# Reading a nanobody interface on a PIN domain protein

Target, a PIN domain-containing protein from Halobacteriales: MNCLDSSFLIDYLNGRSAAQTFLDDHPTEAFYTPSLVLFELYDGLVEHTDRMLDEFDDSLDWVTPMPFTAASSREAIKIKQELKANGTPVNLKDVFIAGTVREVGGTIVTRDGHFEHIEGLPVENY

Starting binder, a nanobody (VHH): QVQLVESGGGLVQAGGSLRLSCAASGSDDNIIIMGWYRQAPGKQRELVAAIVLSVRTEYADSVKGRFTLSRDNAKNTVYLQMNSLKPEDTAVYYCNVKSDGDYWGQGTQVTVSS

Structure prediction before any mutation:
């Protein structure tokens, strides 16, 4: 279950070849994104107009949103405690995203190293 | 953490052209918006033009048809081509990048003489 993070979606929408190459290499796979990732992108757009949000959603109609649920929340708090126990700095947005993905047994597709400190969460670079 | 380097400002006669350039460095390429604002003495900073996720380019009404914003994603660089310049375009022009934060350049002066 390929779960796209903010860095992937930004690269795709900006027309960067690494994101497109990844999609071309996985032509039959379904793609997902945590709802908090969408929130991060919407937050960047809200200063302009609500019409920009509609154009953005249309550009990502091939991606299925993943809800942040009670189950996601319970997984996120486990991740937060694991990071504290390892002495790793806690970024709550990353924890919520990781909780959403790990709870369903998904893989995060990203170019960043932010998630590599989280055990039991597969990370795919592109 | 993002540094912005602006260039291309200067003095030009009315009707002339300038091209502004802004290069972003030190970012991890999560750029959502790149664009230009301007501030004339005693006035508030105003939007000139912005590119949003390569989906839409916005222009202030006062510059439509005269200014063109373009972006080189490989270099994280945005260019503002300013044609048919008027004295009222005189201002300090600031590059703006929105990513993990909101970043501003140091400003470059554009002066249009009559």
């Amino acid at each position: 279950m390929n779960c796209l993070d903010s860095s992937f979606l930004i690269d795709y929408l900006n027309g960067r070849s690494a994101a497109q190459t990844f999609l071309d290499d996985h032509p039959t796979e379904a793609f997902y994104t945590p709802s908090l990732v969408l929130f991060e992108l919407y937050d960047g757009l809200v200063e302009h107009t609500d019409r920009m949000l509609d154009e953005f959603d249309d550009s990502l109609d091939w991606v299925t949103p993943m809800p942040f649920t009670a189950a996601s929340s319970r997984e996120a708090i486990k991740i937060k405690q694991e990071l504290k126990a390892n002495g790793t700095p806690v970024n709550l947005k990353d924890v919520f995203i990781a909780g959403t993905v790990r709870e369903v047994g998904g893989t995060i597709v990203t170019r960043d190293g932010h998630f590599e400190h989280i055990e039991g969460l597969p990370v795919e670079n592109y | 953490q993002v540094q912005l380097v602006e260039s291309g400002g200067g003095l030009v006669q009315a009707g002339g052209s300038l091209r502004l350039s802004c290069a972003a460095s030190g970012s991890d390429d999560n750029i959502i918006i790149m664009g230009w604002y301007r501030q004339a003495p005693g006035k508030q900073r105003e939007l000139v033009a912005a590119i949003v996720l390569s989906v839409r380019t916005e222009y202030a009404d006062s510059v439509k048809g005269r200014f063109t914003l373009s972006r080189d994603n490989a270099k994280n660089t945005v260019y503002l081509q300013m044609n048919s310049l008027k004295p009222e375009d005189t201002a300090v022009y600031y590059c703006n990048v929105k990513s993990d934060g909101d970043y501003w350049g140091q400003g470059t002066q554009v002066t249009v003489s009559s």

The site spans helical target residues, including I10, L13, N14, H48, M52 and F56, and loop residues such as R16 and R111. The binder meets it mainly through CDR1, CDR2 and nearby framework. Numbering runs sequentially along each chain, without an antibody scheme.

All structures and binding effects here are model predictions, and experiments might show otherwise. Each round alters the baseline, the best design so far.

## The CDR1 and CDR2 face

Q: Binder I33 in CDR1 rests on target H48. In CDR2, L53 meets target I10, L13 and F56, and S54 meets N14. Does I33L+L53N+S54R leave binding intact?

A: No, it is predicted to impair binding. No reliable pose emerges. Putting polar asparagine into a hydrophobic patch is a plausible cause, but the substitutions are not separated.

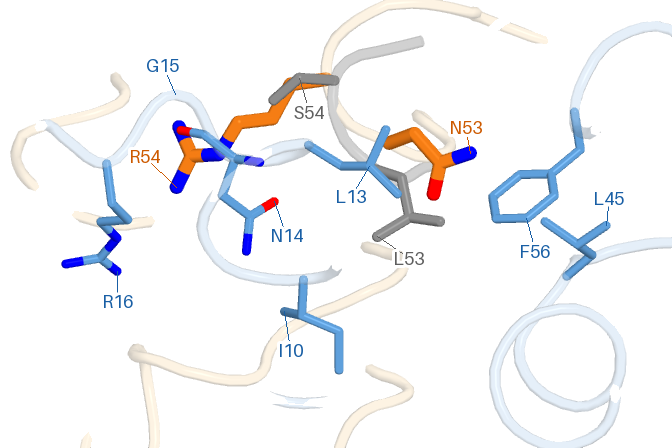
L53N and S54R near target I10, L13, N14 and F56, with old side chains gray, new ones orange and target residues blue. Only one of the repeated predictions is pictured each time, with dashes for its possible hydrogen bonds; the text follows the consensus of the predictions, so the two can differ.

Q: In CDR1, binder D29 makes backbone hydrogen bonds to target R16 and R111, I32 lies against I10, G44 and L45, and I33 against H48. What does D29Q+I32T+I33P do to the strength of the complex?

A: It is predicted to weaken it, and the binder's placement becomes uncertain. Threonine offers less hydrophobic surface, and proline may distort the loop.

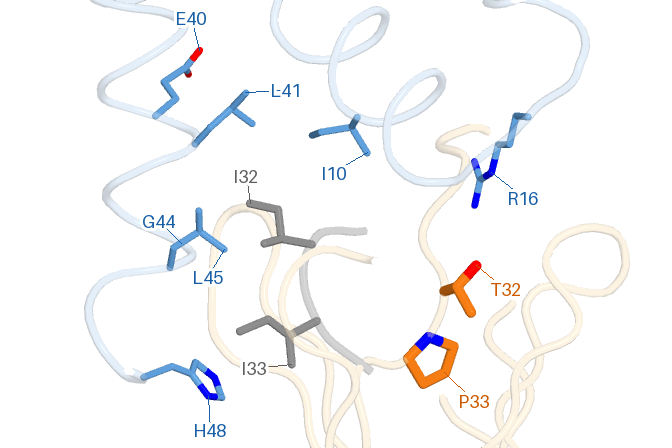
I32T and I33P overlaid on the baseline pose, near target I10, G44, L45 and H48.

Q: Binder L53 sits against target I10, L13 and F56. Suppose L53G were introduced. What would happen to binding?

A: It would probably weaken. Again there is no trustworthy pose. This lone substitution suggests that the patch needs a side chain to cover it, though glycine may also loosen CDR2.

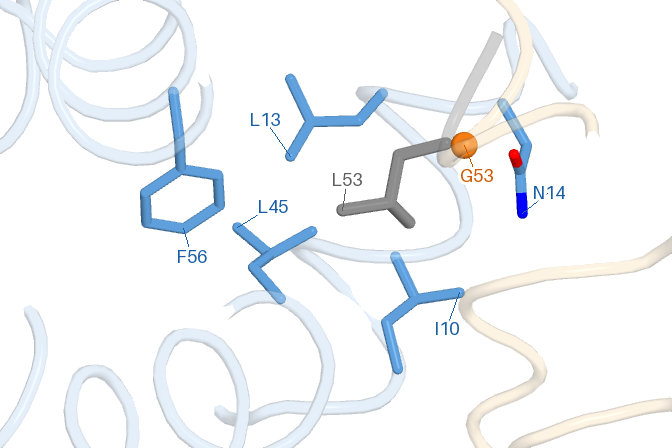
L53G overlaid on the baseline pose, near target I10, L13 and F56.

Q: Binder V55 in CDR2 only grazes target E55 and S59. How does V55L compare with the baseline?

A: It probably outperforms it, and becomes the new baseline. Leucine reaches target M52 and F56. That added hydrophobic burial seems to outweigh the loss of packing between binder L53 and target I10, and between binder S54 and target N14.

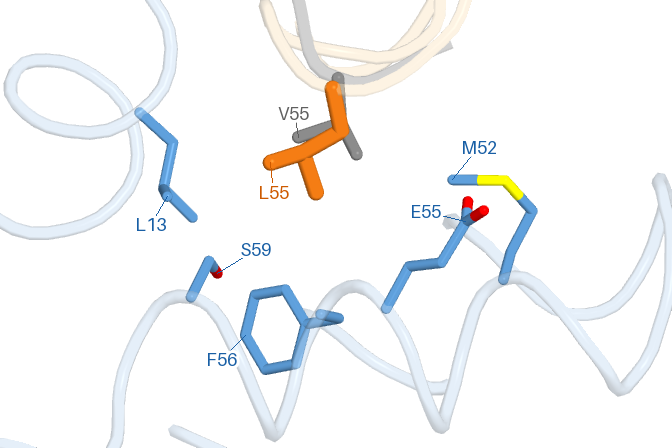
V55L beside target M52, E55, F56 and S59.

Q: Binder S54 hydrogen-bonds to the backbone of target L13. Does S54W make the binder stickier?

A: No, it is predicted to be far less sticky. Tryptophan leans on target L13 and N14, but the hydrogen bonds vanish, as does one from binder E58 to target H48. The ring probably cannot fit this close backbone pairing.

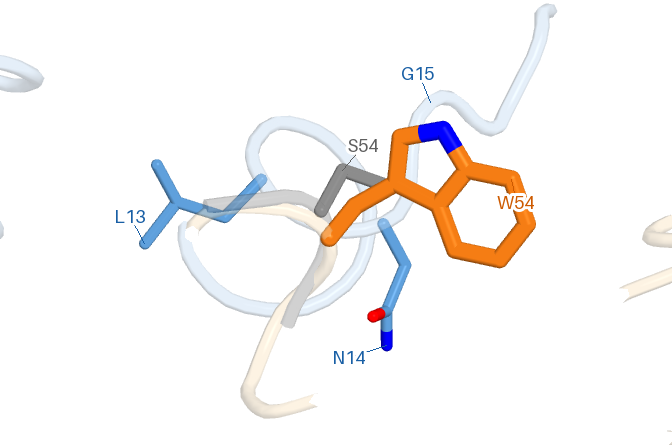
S54W beside target L13, N14 and G15.

## The rim around target R111 and the adjoining helices

Q: In the current baseline, binder D29 forms a salt bridge with target R111. Does D29L leave binding intact?

A: Yes, and it is predicted to improve it, so L29 is kept. Leucine hardly brushes R111, and the contacts do not explain the gain. The salt bridge appears dispensable.

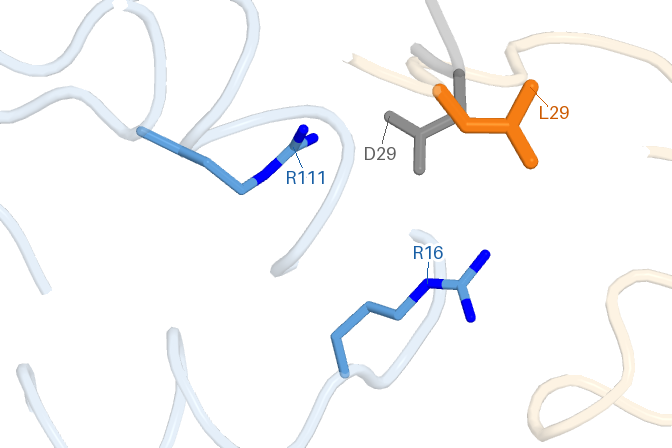
D29L beside target R16 and R111.

Q: Binder D28 in CDR1 lies near like-charged target D112. Binder L55 covers target M52 and F56, while R56 in CDR2 touches M52 and forms a salt bridge with E55. What does D28E+L55E+R56Q do to the strength of the complex?

A: It is predicted to weaken it greatly. Binder E28 gains hydrogen bonds to target G113 and H114 but remains near D112. The new residues at 55 and 56 make little contact. Trading leucine's hydrophobic packing for a charge is a likely cost.

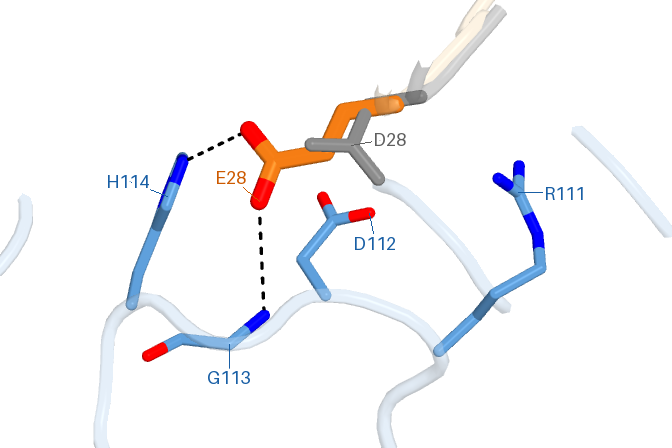
D28E beside target R111, D112, G113 and H114.

Q: Binder N30 in CDR1 touches target S7 and hydrogen-bonds to R111. Binder S54 bonds to the L13 and N14 backbone, and R56 engages target M52 and E55. Suppose N30K+S54P+R56S were introduced. What would happen to binding?

A: It would probably weaken sharply. K30 gains a salt bridge with target D112 but loses the R111 bond, and S56 has no lasting contact. Proline, which cannot donate a hydrogen bond, merely rests on L13. The new charge pair apparently cannot repay these losses.

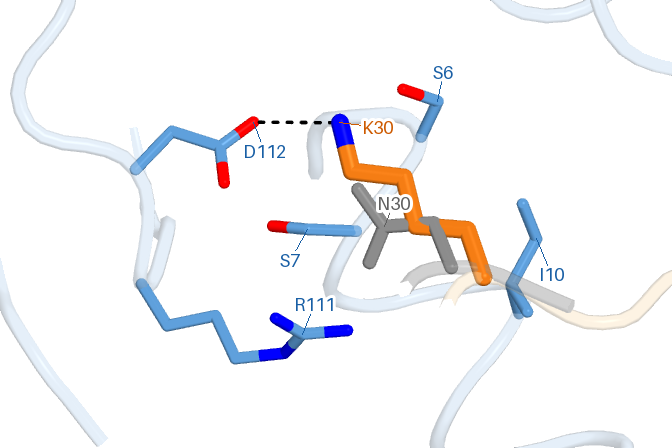
N30K beside target S7, I10, R111 and D112.

Q: Binder L29 skims target R111, I31 in CDR1 makes a backbone hydrogen bond to N14, and L53 contacts L13 and F56. How does L29F+I31D+L53V compare with the baseline?

A: It probably underperforms it by a wide margin. F29 bonds to target R111 through its backbone, and D31 adds a hydrogen bond to N14 and a salt bridge with R16. However, the shorter V53 loses F56, which may matter more than the polar gains.

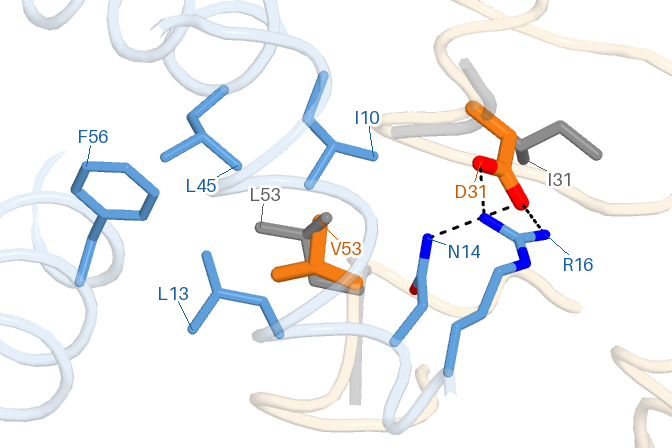
L53V and I31D near target L13, N14, R16 and F56.

## The surface from target L13 to H48

Q: Binder L53 contacts target L13 and F56, and R56 engages M52 and E55. Binder K98 in CDR3 touches target G44 and forms a salt bridge with E47. Does L53M+R56G+K98L make the binder stickier?

A: Yes, it is predicted to be stickier, and all three substitutions carry forward. M53 spans target I10, L13 and N14, L98 meets G44 and H48, and G56 scarcely reaches M52. Binder E58 gains target T49 and M52. Broader packing may offset the lost salt bridges, though no substitution earns the credit alone. M53 also gives up F56, so that contact cannot by itself explain the previous round.

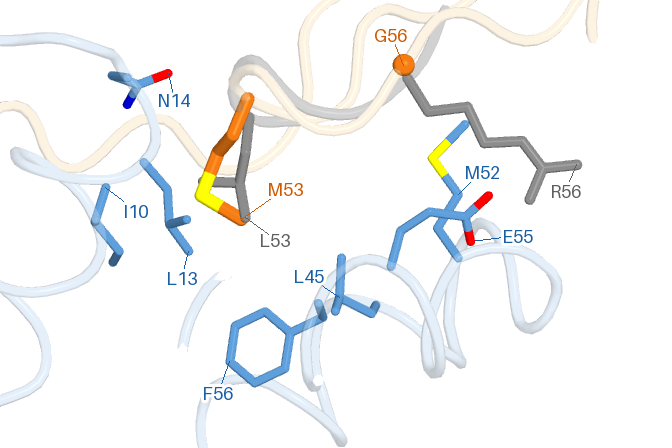
L53M and R56G near target I10, L13, N14, M52 and E55.

Q: Binder D28 neighbors target D112, I33 rests on H48, and L55 lies against target E55 and F56. Does D28E+I33V+L55N leave binding intact?

A: No, it is predicted to impair binding severely. Without a dependable pose the cause is uncertain, but a polar side chain again replaces the leucine facing target F56.

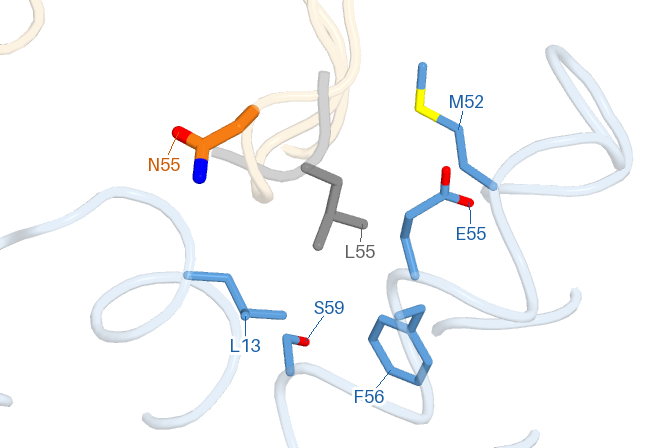
L55N overlaid on the baseline pose, near target M52, E55 and F56.

Q: Binder I33 touches target H48, N96 in CDR3 hydrogen-bonds to it, and S54 bonds to the L13 backbone. What does I33A+S54N+N96Y do to the strength of the complex?

A: It is predicted to strengthen it, giving a new baseline. N54 retains the backbone bonds while adding packing against target L13 and N14. A33 still touches H48, though Y96 only grazes it. Binder V52 gains target H48, and L55 gains L45. A closer fit is plausible, but the individual contributions are unknown.

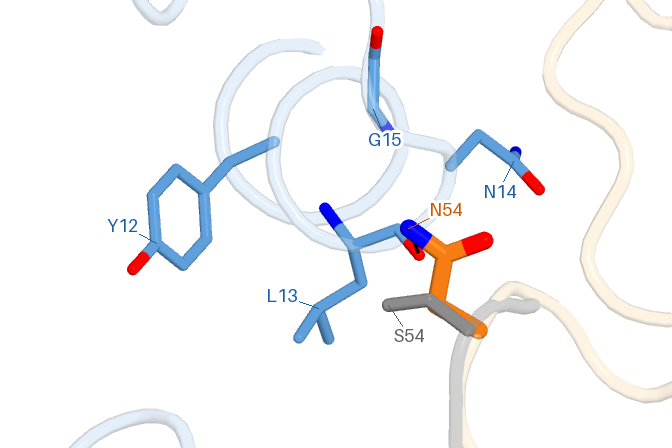
S54N beside target Y12, L13, N14 and G15.

Q: Binder N30 touches target S7 and I10 and bonds to R111. Binder L55 covers target L45, E55 and F56, and E58 in CDR2 meets H48, T49 and M52. Suppose N30Q+L55A+E58V were introduced. What would happen to binding?

A: It would probably weaken greatly. The binder settles differently: Q30 keeps only target I10, A55 touches S59, and V58 meets R51 and M52. Losing both the R111 bond and leucine's bulk may unseat it.

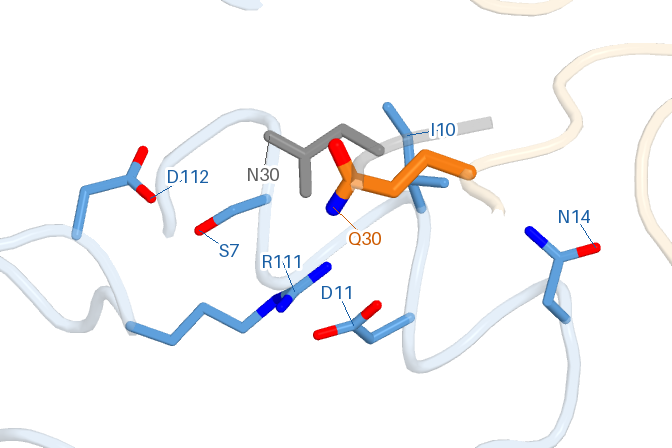
N30Q beside target S7, I10, R111 and D112.

Q: Binder N30 touches target S7 and I10 and bonds to R111, while G56 and Y96 skim target M52 and H48, respectively. How does N30M+G56S+Y96F compare with the baseline?

A: It probably underperforms it. S56 hydrogen-bonds to target E55, and F96 presses against H48. M30 keeps its neighbors but cannot preserve the R111 hydrogen bond. That loss recurs with every replacement of N30 and may contribute, although none is tested alone.

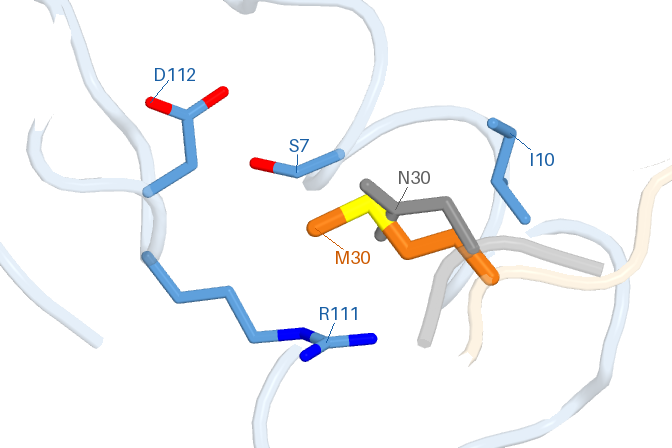
N30M beside target S7, I10 and R111.

Q: Binder Y96 lies just within reach of target H48. Does Y96H make the binder stickier?

A: No, it is predicted to be about equally sticky, and Y96 stays. Histidine makes no persistent contact, suggesting that tyrosine's light touch contributes little.

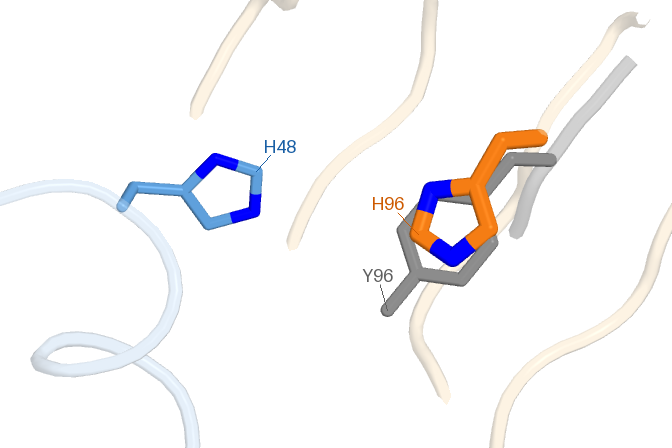
Y96H near target H48.

## The patches around target F56 and I10

Q: In CDR2, binder A50 grazes target H48, V52 meets H48 and M52, and L55 covers L45, E55 and F56. Does A50V+V52L+L55D leave binding intact?

A: No, it is predicted to impair binding badly. V50 still only skims target H48, L52 meets L45 and M52, and D55 has no stable partner. Binder N54 also loses its bonds to the L13 backbone. Aspartate probably suits neither the hydrophobic patch nor the nearby target E55.

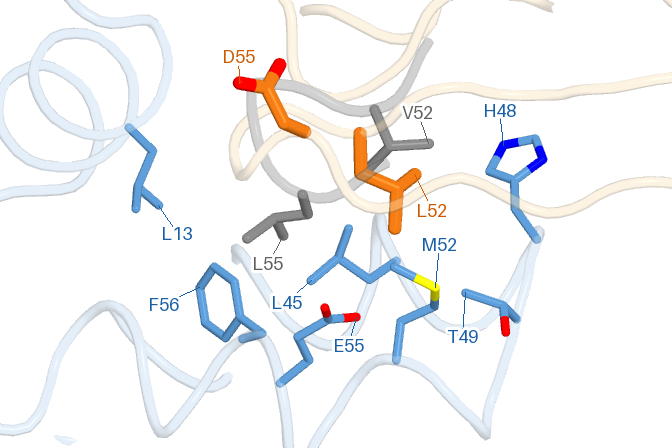
V52L and L55D near target L45, H48, M52 and F56.

Q: Binder D28 is near target D112, L55 covers L45, E55 and F56, and G56 brushes M52. What does D28R+L55F+G56D do to the strength of the complex?

A: It is predicted to weaken it substantially. R28 bonds to the target R111 backbone, but binder F55 loses L45, and D56 sits near like-charged target E55. Repulsion, a poorly fitting ring or both could be responsible.

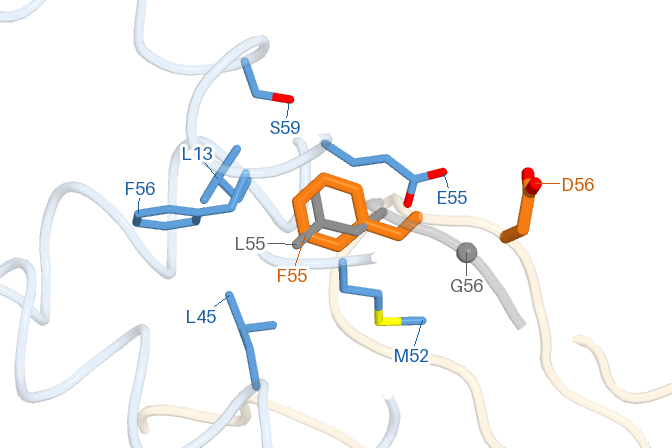
L55F and G56D near target L45, M52, E55 and F56.

Q: Binder I32 nestles against target I10 and L41. Suppose I32V were introduced. What would happen to binding?

A: Probably little would change, so I32 stays. Valine keeps target I10 and loses L41, suggesting that the latter contact is minor.

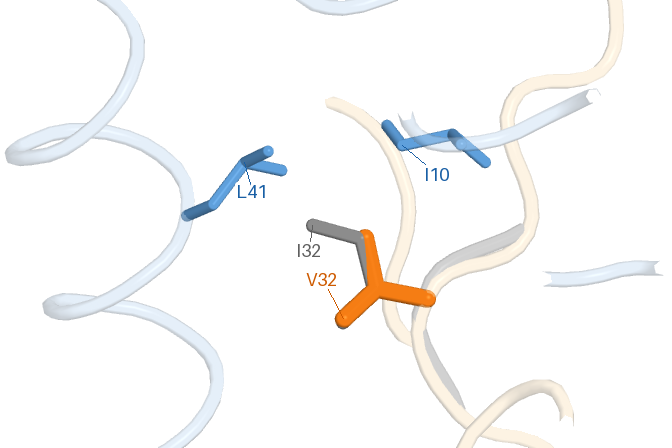
I32V beside target I10 and L41.

## What this target wants

The best design carries D29L+I33A+L53M+S54N+V55L+R56G+N96Y+K98L. It is predicted to bind far better than the start, with a confidently modelled interface.

Final sequence: QVQLVESGGGLVQAGGSLRLSCAASGSDLNIIAMGWYRQAPGKQRELVAAIVMNLGTEYADSVKGRFTLSRDNAKNTVYLQMNSLKPEDTAVYYCYVLSDGDYWGQGTQVTVSS

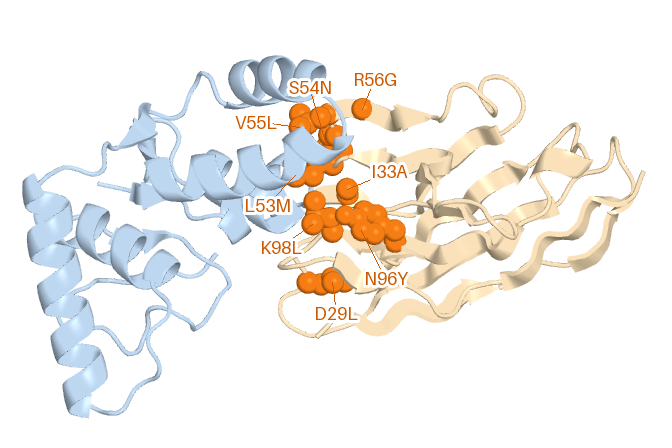
The final complex, with the target pale blue, the binder pale orange and side chains that differ from the start as orange spheres.

The predictions favor an interface carried by binder positions 53 to 55. Position 53 suits leucine or methionine over target I10 and L13. Position 54 suits serine or asparagine, which preserve hydrogen bonds to the L13 backbone. Position 55 favors leucine against target F56.

Around this core, the favored design keeps N30 bonded to target R111, an aliphatic residue at 32 against I10, and framework R71, N73 and N76 bonded around N14 and R16, though these framework positions go untested. The salt bridges from binder positions 29, 56 and 98 appear expendable.

The predictions argue against glycine at 53 and tryptophan at 54. On the weaker evidence of combined substitutions, they also disfavor proline at 54, polar or very small residues at 55, and an acid at 56 beside target E55.